Biochemist: The target is a GNAT family N-acetyltransferase from a Chloroflexota bacterium.

Target sequence: MTTNLAEPWTVRPATPDDAEAIESVRIATWKACYRGIVPDDYLDSLTVKSSRVAGLRTGIERAEVGRSLVAVVGSRIIGMGFAGPPEDDQLPARTGEVFAVYVLSEWQGRGVGRALLERLTSSLRALGYRSAILWTLRDRLPTRRFYESNGWELDGAKDSLDLQGRVHLVRYARDLIEQP

Starting minibinder: PEGEFTPKQRKRLSRRFKVSEEDLQEFVRIAVEEDDVQGALAYLRSLGLSERDVTLILYYLFPHDGI

Here is the predicted structure of the unmutated complex.
């Protein structure tokens, strides 16, 4: 069964039964979008693993701590996003974190990522956060432009990961408080 | 990295949740190597961690560990 790219998409809360499809979207997006930035050997090793699916399922079941969203066309999941309390507890009070926004490459450029990001930031605001951070690949310029066009700005923090080769990360921040 | 905490994460989470880095490694081993997320959460509860804290630690391993 093939999803028609002209069909309307919507965003909804994730359910635990979405976990395997969510992981599949993450892996497909990494493999399609991160060539030349994340080492090919690492990307080629990515598969849907039962421990990650079980972890995602459990995390979605415990949604009071954070928010999980999917973008869908009919029954097909084409994108996902996660947000919640930051790992770094030394950030200013009421700082939340967007952990992931992934959209299948054939669905990019259609407003899906923006809709996911807007719903995630609204969810963080509803949880009481006044600002948010996110980390993204330094060298993935289209993704950085996407965040910048949605009101996010570099805050100067940097990091790196060893994914069978060193990859570099930059951090963005955004104010979540609306003006009256 | 998939299915593990970095050294930086282990130090941060150890300090934040007042558990040893070895405790966090044991959580990961049960969750990933034994493929037993529920057993891994039970392990953290046995250390006295709240339901909120065990959920946060799970969040930071999955899905937050992959960027």
């Amino acid at each position: 069964m093939t999803t028609n790219l002209a069909e309307p998409w919507t965003v909804r809360p994730a359910t635990p039964d979405d976990a395997e499809a969510i992981e599949s979207v993450r892996i497909a997006t990494w493999k399609a979008c991160y060539r030349g930035i994340v080492p090919d050997d690492y990307l080629d090793s990515l598969t849907v693993k039962s421990s990650r699916v079980a972890g995602l399922r459990t995390g979605i079941e415990r949604a009071e701590v954070g928010r999980s969203l999917v973008a869908v066309v009919g029954s097909r999941i084409i994108g996902m996003g996660f947000a919640g309390p930051p790992e770094d507890d030394q950030l200013p009070a009421r700082t939340g974190e967007v952990f992931a926004v992934y959209v299948l490459s054939e669905w990019q450029g259609r407003g899906v990522g923006r809709a996911l990001l807007e719903r995630l930031t609204s969810s963080l605001r509803a949880l009481g956060y006044r600002s948010a951070i996110l980390w993204t690949l330094r060298d993935r310029l289209p993704t950085r432009r996407f965040y910048e066009s949605n009101g996010w700005e570099l805050d100067g923090a940097k990091d790196s990961l060893d994914l069978q080769g060193r990859v570099h990360l930059v951090r963005y921040a955004r104010d979540l408080i609306e003006q009256p | 990295p998939e299915g593990e905490f970095t050294p930086k994460q282990r130090k941060r989470l150890s300090r934040r949740f007042k558990v040893s880095e070895e405790d966090l490694q044991e959580f990961v081993r049960i969750a990933v190597e034994e493929d037993d997320v529920q057993g891994a959460l039970a392990y953290l509860r046995s250390l006295g961690l709240s339901e909120r804290d065990v959920t946060l630690i799970l969040y930071y391993l999955f899905p937050h560990d992959g960027i």

Structural biologist: All the structures and effects we discuss come from computation, with none measured by experiment.

Biochemist: What does Q9R do in the binder's first helix?

Structural biologist: It leaves predicted binding about the same. Gln9 rests against the target's Glu87 and hydrogen-bonds to it, whereas arginine forms a salt bridge there. The binder's Glu2 meanwhile loses its bridge to target Arg26, so gains and losses may cancel. The starting design remains our reference.

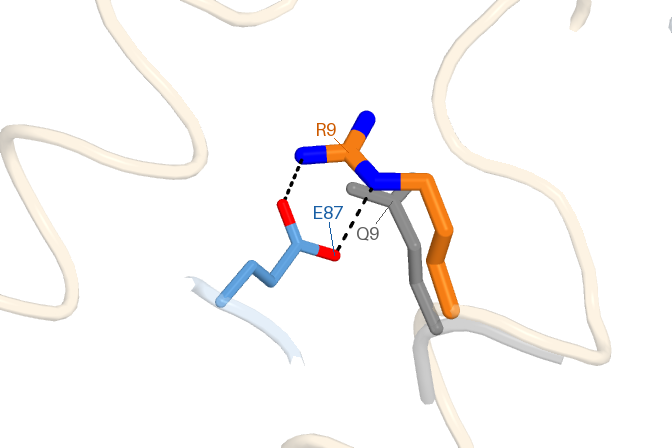
Q9R beside target Glu87, with the old side chain gray, the new one orange and target residues blue. Throughout, dashed lines are the polar contacts of just the one model drawn; only those that persist from model to model count as bonds in the text.

Biochemist: And E34K, in helix 2?

Structural biologist: Predicted stability is essentially unchanged. Neither side chain keeps any contact with the target, which may be why reversing the charge matters little. Glu34 stays.

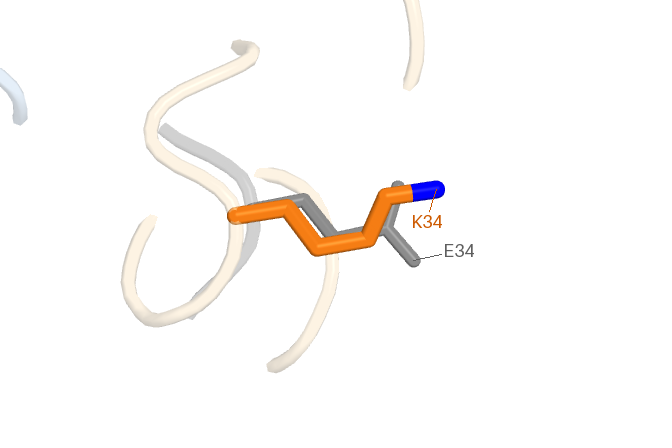
E34K, with no target residue near enough to draw.

Biochemist: What about R16E, in helix 1?

Structural biologist: That replacement is predicted to destabilize the complex severely. Arg16 hydrogen-bonds to the backbone of target Pro86 and Glu87 and lies against Asp89. With glutamate, the binder cannot be placed reliably. Glutamate cannot donate those hydrogen bonds, and this acidic loop probably repels it.

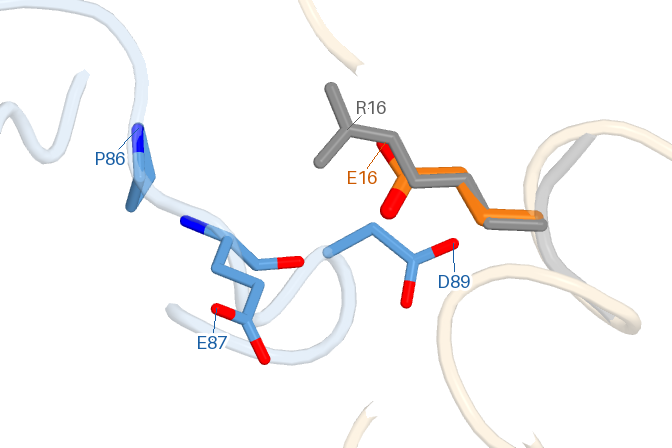
R16E laid onto the earlier design's pose, with target Pro86, Glu87 and Asp89.

Biochemist: How does Q25E, in helix 2, fare?

Structural biologist: It is predicted to boost binding, and this design becomes the reference. Neither glutamine nor glutamate holds a contact with the target. Elsewhere, binder Glu2 gains a salt bridge to target Lys49, and binder Phe62 settles against target Ser51, but the contacts don't explain how the replacement brings this about.

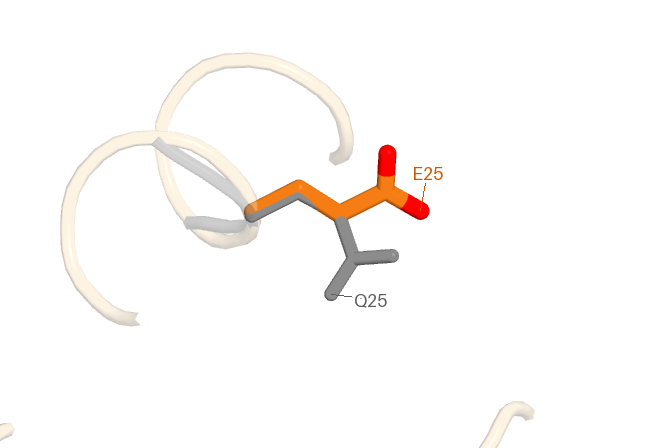
Q25E, with no target residue close enough to show.

Biochemist: What happens with R12E, in helix 1?

Structural biologist: It is predicted to diminish binding. In the reference, Arg12 lies along the target's Glu87 and Asp88 and forms a salt bridge with the latter. Glutamate loses these contacts, presumably because its charge matches the loop's, and the binder's N-terminus sheds contacts too. Arg12 is kept.

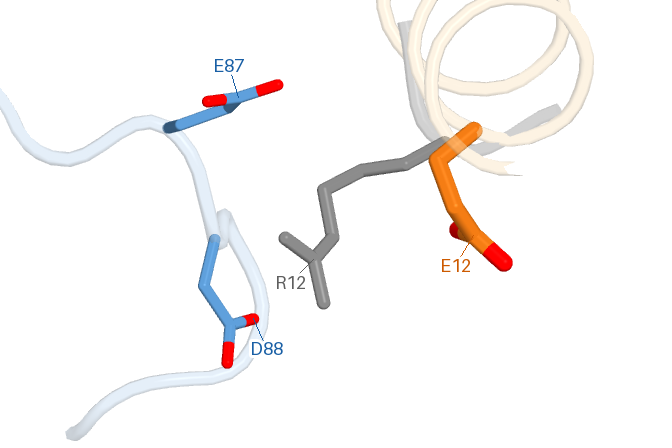
R12E near target Glu87 and Asp88.

Biochemist: And K8M, in the same helix?

Structural biologist: Methionine is predicted to destabilize the complex, so it is dropped. Lys8 forms a salt bridge with target Asp159, while methionine finds no lasting partner. A nonpolar side chain seems a poor neighbor for that carboxylate.

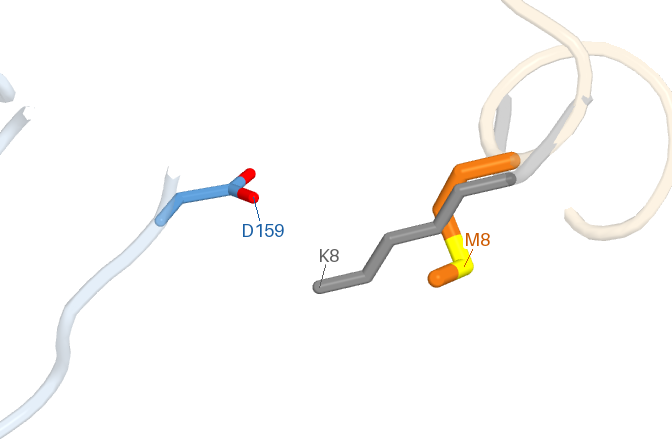
K8M alongside target Asp159.

Biochemist: What does E2D do in the N-terminal loop?

Structural biologist: Predicted binding hardly shifts, and the reference stands. Glu2 forms salt bridges with the target's Arg26, Lys49 and Arg52 and a backbone hydrogen bond to Tyr42, though it also sits near the like-charged Glu23. The shorter aspartate only grazes this patch, suggesting that those bridges add little on balance.

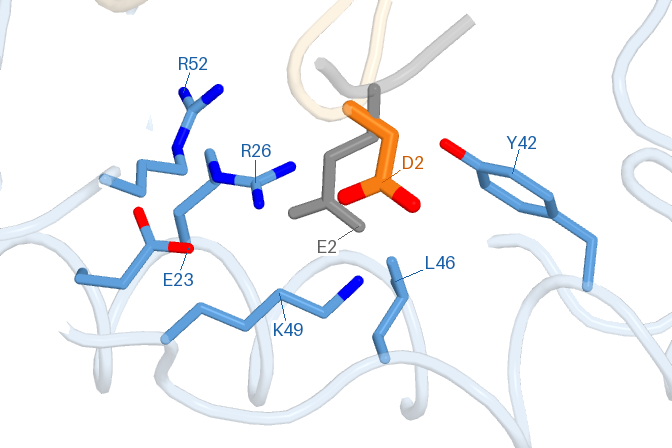
E2D among target Glu23, Arg26, Tyr42, Leu46, Lys49 and Arg52.

Biochemist: How about Q38L, in helix 3?

Structural biologist: The prediction is neutral, so Gln38 stays. Its hydrogen bond to target Thr58 gives way to a faint touch from leucine. That bond appears dispensable.

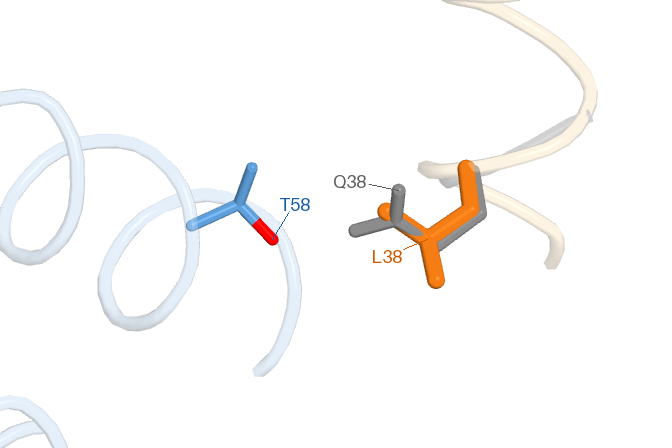
Q38L next to target Thr58.

Biochemist: And L58Y, in helix 4?

Structural biologist: Tyrosine is predicted to diminish binding sharply. Leu58 sits against Thr58 on a target helix, and the new design has no dependable bound arrangement. My inference is that a long ring with a polar tip cannot fit where the helices meet.

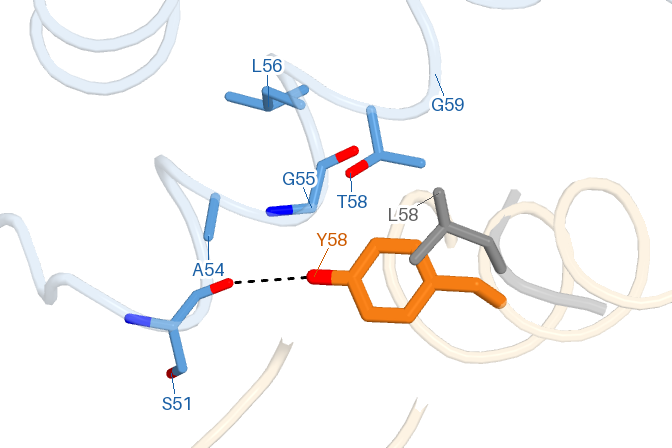
L58Y laid onto the earlier design's pose, with target Ser51, Ala54, Gly55, Leu56, Thr58 and Gly59.

Biochemist: Back at position 8, what does K8H give?

Structural biologist: About the same predicted stability as the reference, which keeps lysine. Histidine merely brushes target Asp159, so the salt bridge itself seems unnecessary. Given the methionine result, polarity may be what counts here.

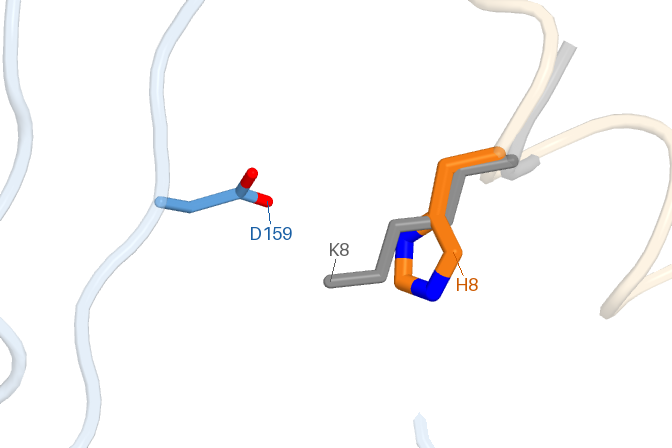
K8H beside target Asp159.

Biochemist: What about Y60F, in helix 4?

Structural biologist: Removing the hydroxyl is predicted to destabilize the complex. Phenylalanine still lies against the target's Pro86, Glu87 and Phe99, but it loses tyrosine's hydrogen bonds to the backbone of Pro85 and Pro86. Since the ring contacts survive, those bonds probably account for the difference. Tyr60 is retained.

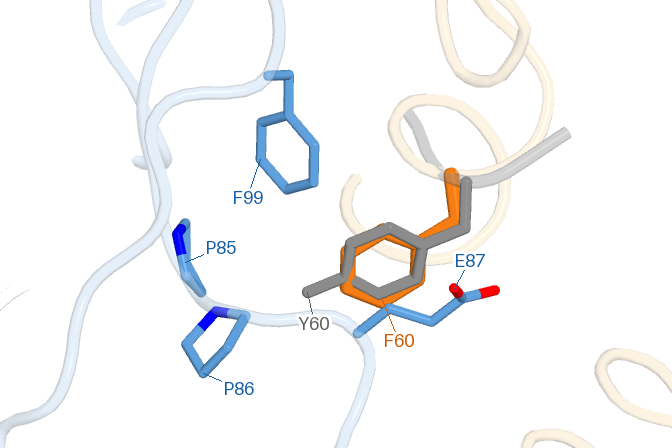
Y60F with target Pro85, Pro86, Glu87 and Phe99.

Biochemist: How does L41E, in helix 3, turn out?

Structural biologist: It is predicted to diminish binding, and leucine stays. Leu41 only skims the target's Thr58 and Arg62, whereas glutamate forms a salt bridge with Arg62. Perhaps that bridge fails to repay the cost of stripping water from the charge, or leucine supports the binder's own fold. The contacts don't settle it.

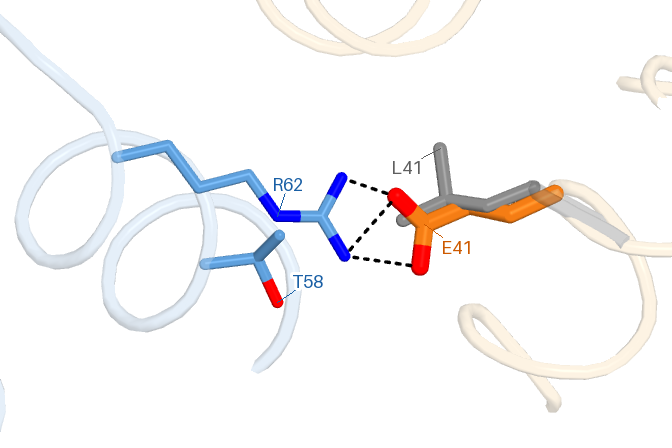
L41E near target Thr58 and Arg62.

Biochemist: And L13A, in helix 1?

Structural biologist: The smaller side chain is predicted to destabilize the complex and is not adopted. Leu13 has just a glancing contact with target Glu87, and alanine has no steady one. Binder Pro1 and Glu2 also lose contacts, so leucine may help position this end of the binder.

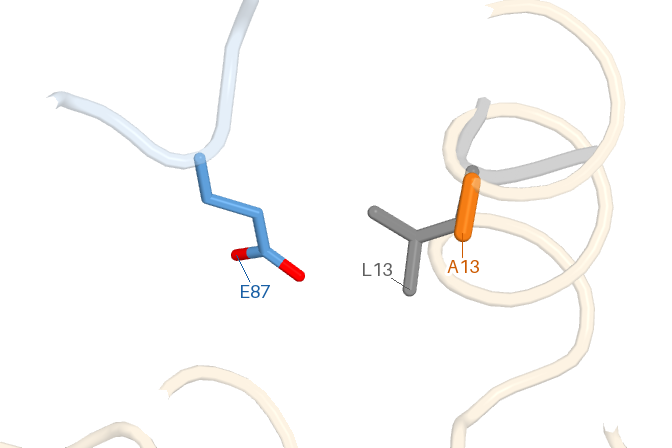
L13A next to target Glu87.

Biochemist: What does K8R do?

Structural biologist: It makes no appreciable difference to predicted binding. Arginine preserves the positive charge and the salt bridge to target Asp159, consistent with a position that accepts several polar side chains. The reference is unchanged.

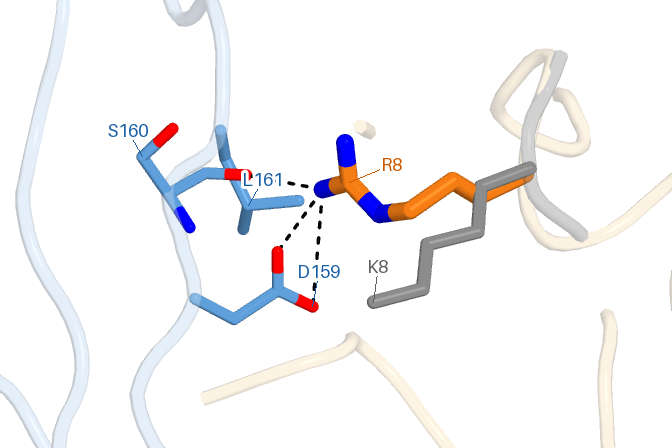
K8R with target Asp159, Ser160 and Leu161.

Biochemist: How about P63F, in helix 4?

Structural biologist: Phenylalanine is predicted to stabilize the complex, making this design the reference. Pro63 has no persistent contact, while the new ring nestles against the target's Leu56, Gly59, Ile60 and Phe82. Covering that hydrophobic patch is the likely benefit, though removing proline may also free the backbone. Binder Ile67 now reaches target Tyr34, and a few other contacts shift.

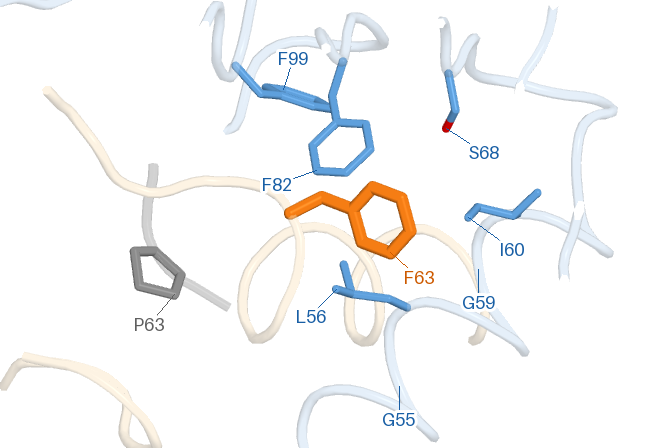
P63F with the old binder laid onto the new pose, showing target residues including Leu56, Gly59, Ile60 and Phe82.

Biochemist: Which design is best overall?

Structural biologist: The one carrying Q25E and P63F, which together are predicted to boost binding greatly over the start. Its interface is modelled with confidence.

Final sequence: PEGEFTPKQRKRLSRRFKVSEEDLEEFVRIAVEEDDVQGALAYLRSLGLSERDVTLILYYLFFHDGI

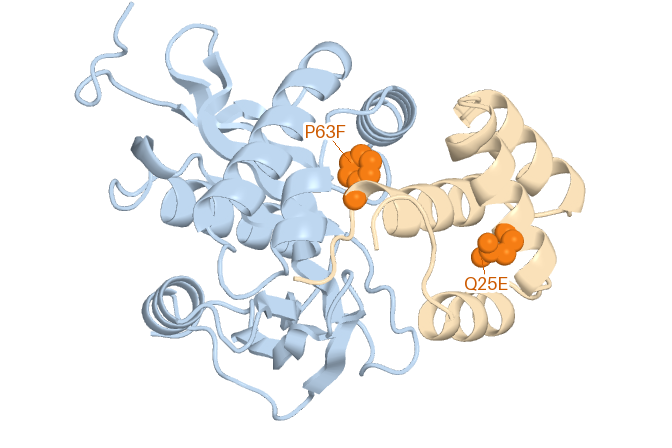
The whole final complex, with the target pale blue, the binder pale orange and the Q25E and P63F side chains as orange spheres.

Biochemist: So what does this target want from a binder?

Structural biologist: The predictions favor arginines at binder positions 12 and 16, facing the target's acidic loop from Glu87 to Asp89. On the binder's helix 4, they favor leucine at 58 against the target helix, tyrosine at 60 with its hydroxyl reaching the target backbone, and phenylalanine at 63 on the hydrophobic patch.

In supporting roles, they prefer the binder's Leu13 and Leu41, lysine, arginine or histidine at 8, and, for unclear reasons, glutamate at 25. Positions 2, 9, 34 and 38 tolerate the replacements tried. The predictions argue against acids facing the acidic loop, a bulky ring at 58, methionine at 8, trimming Leu13, and trading Leu41 for a charge, even one that makes a salt bridge.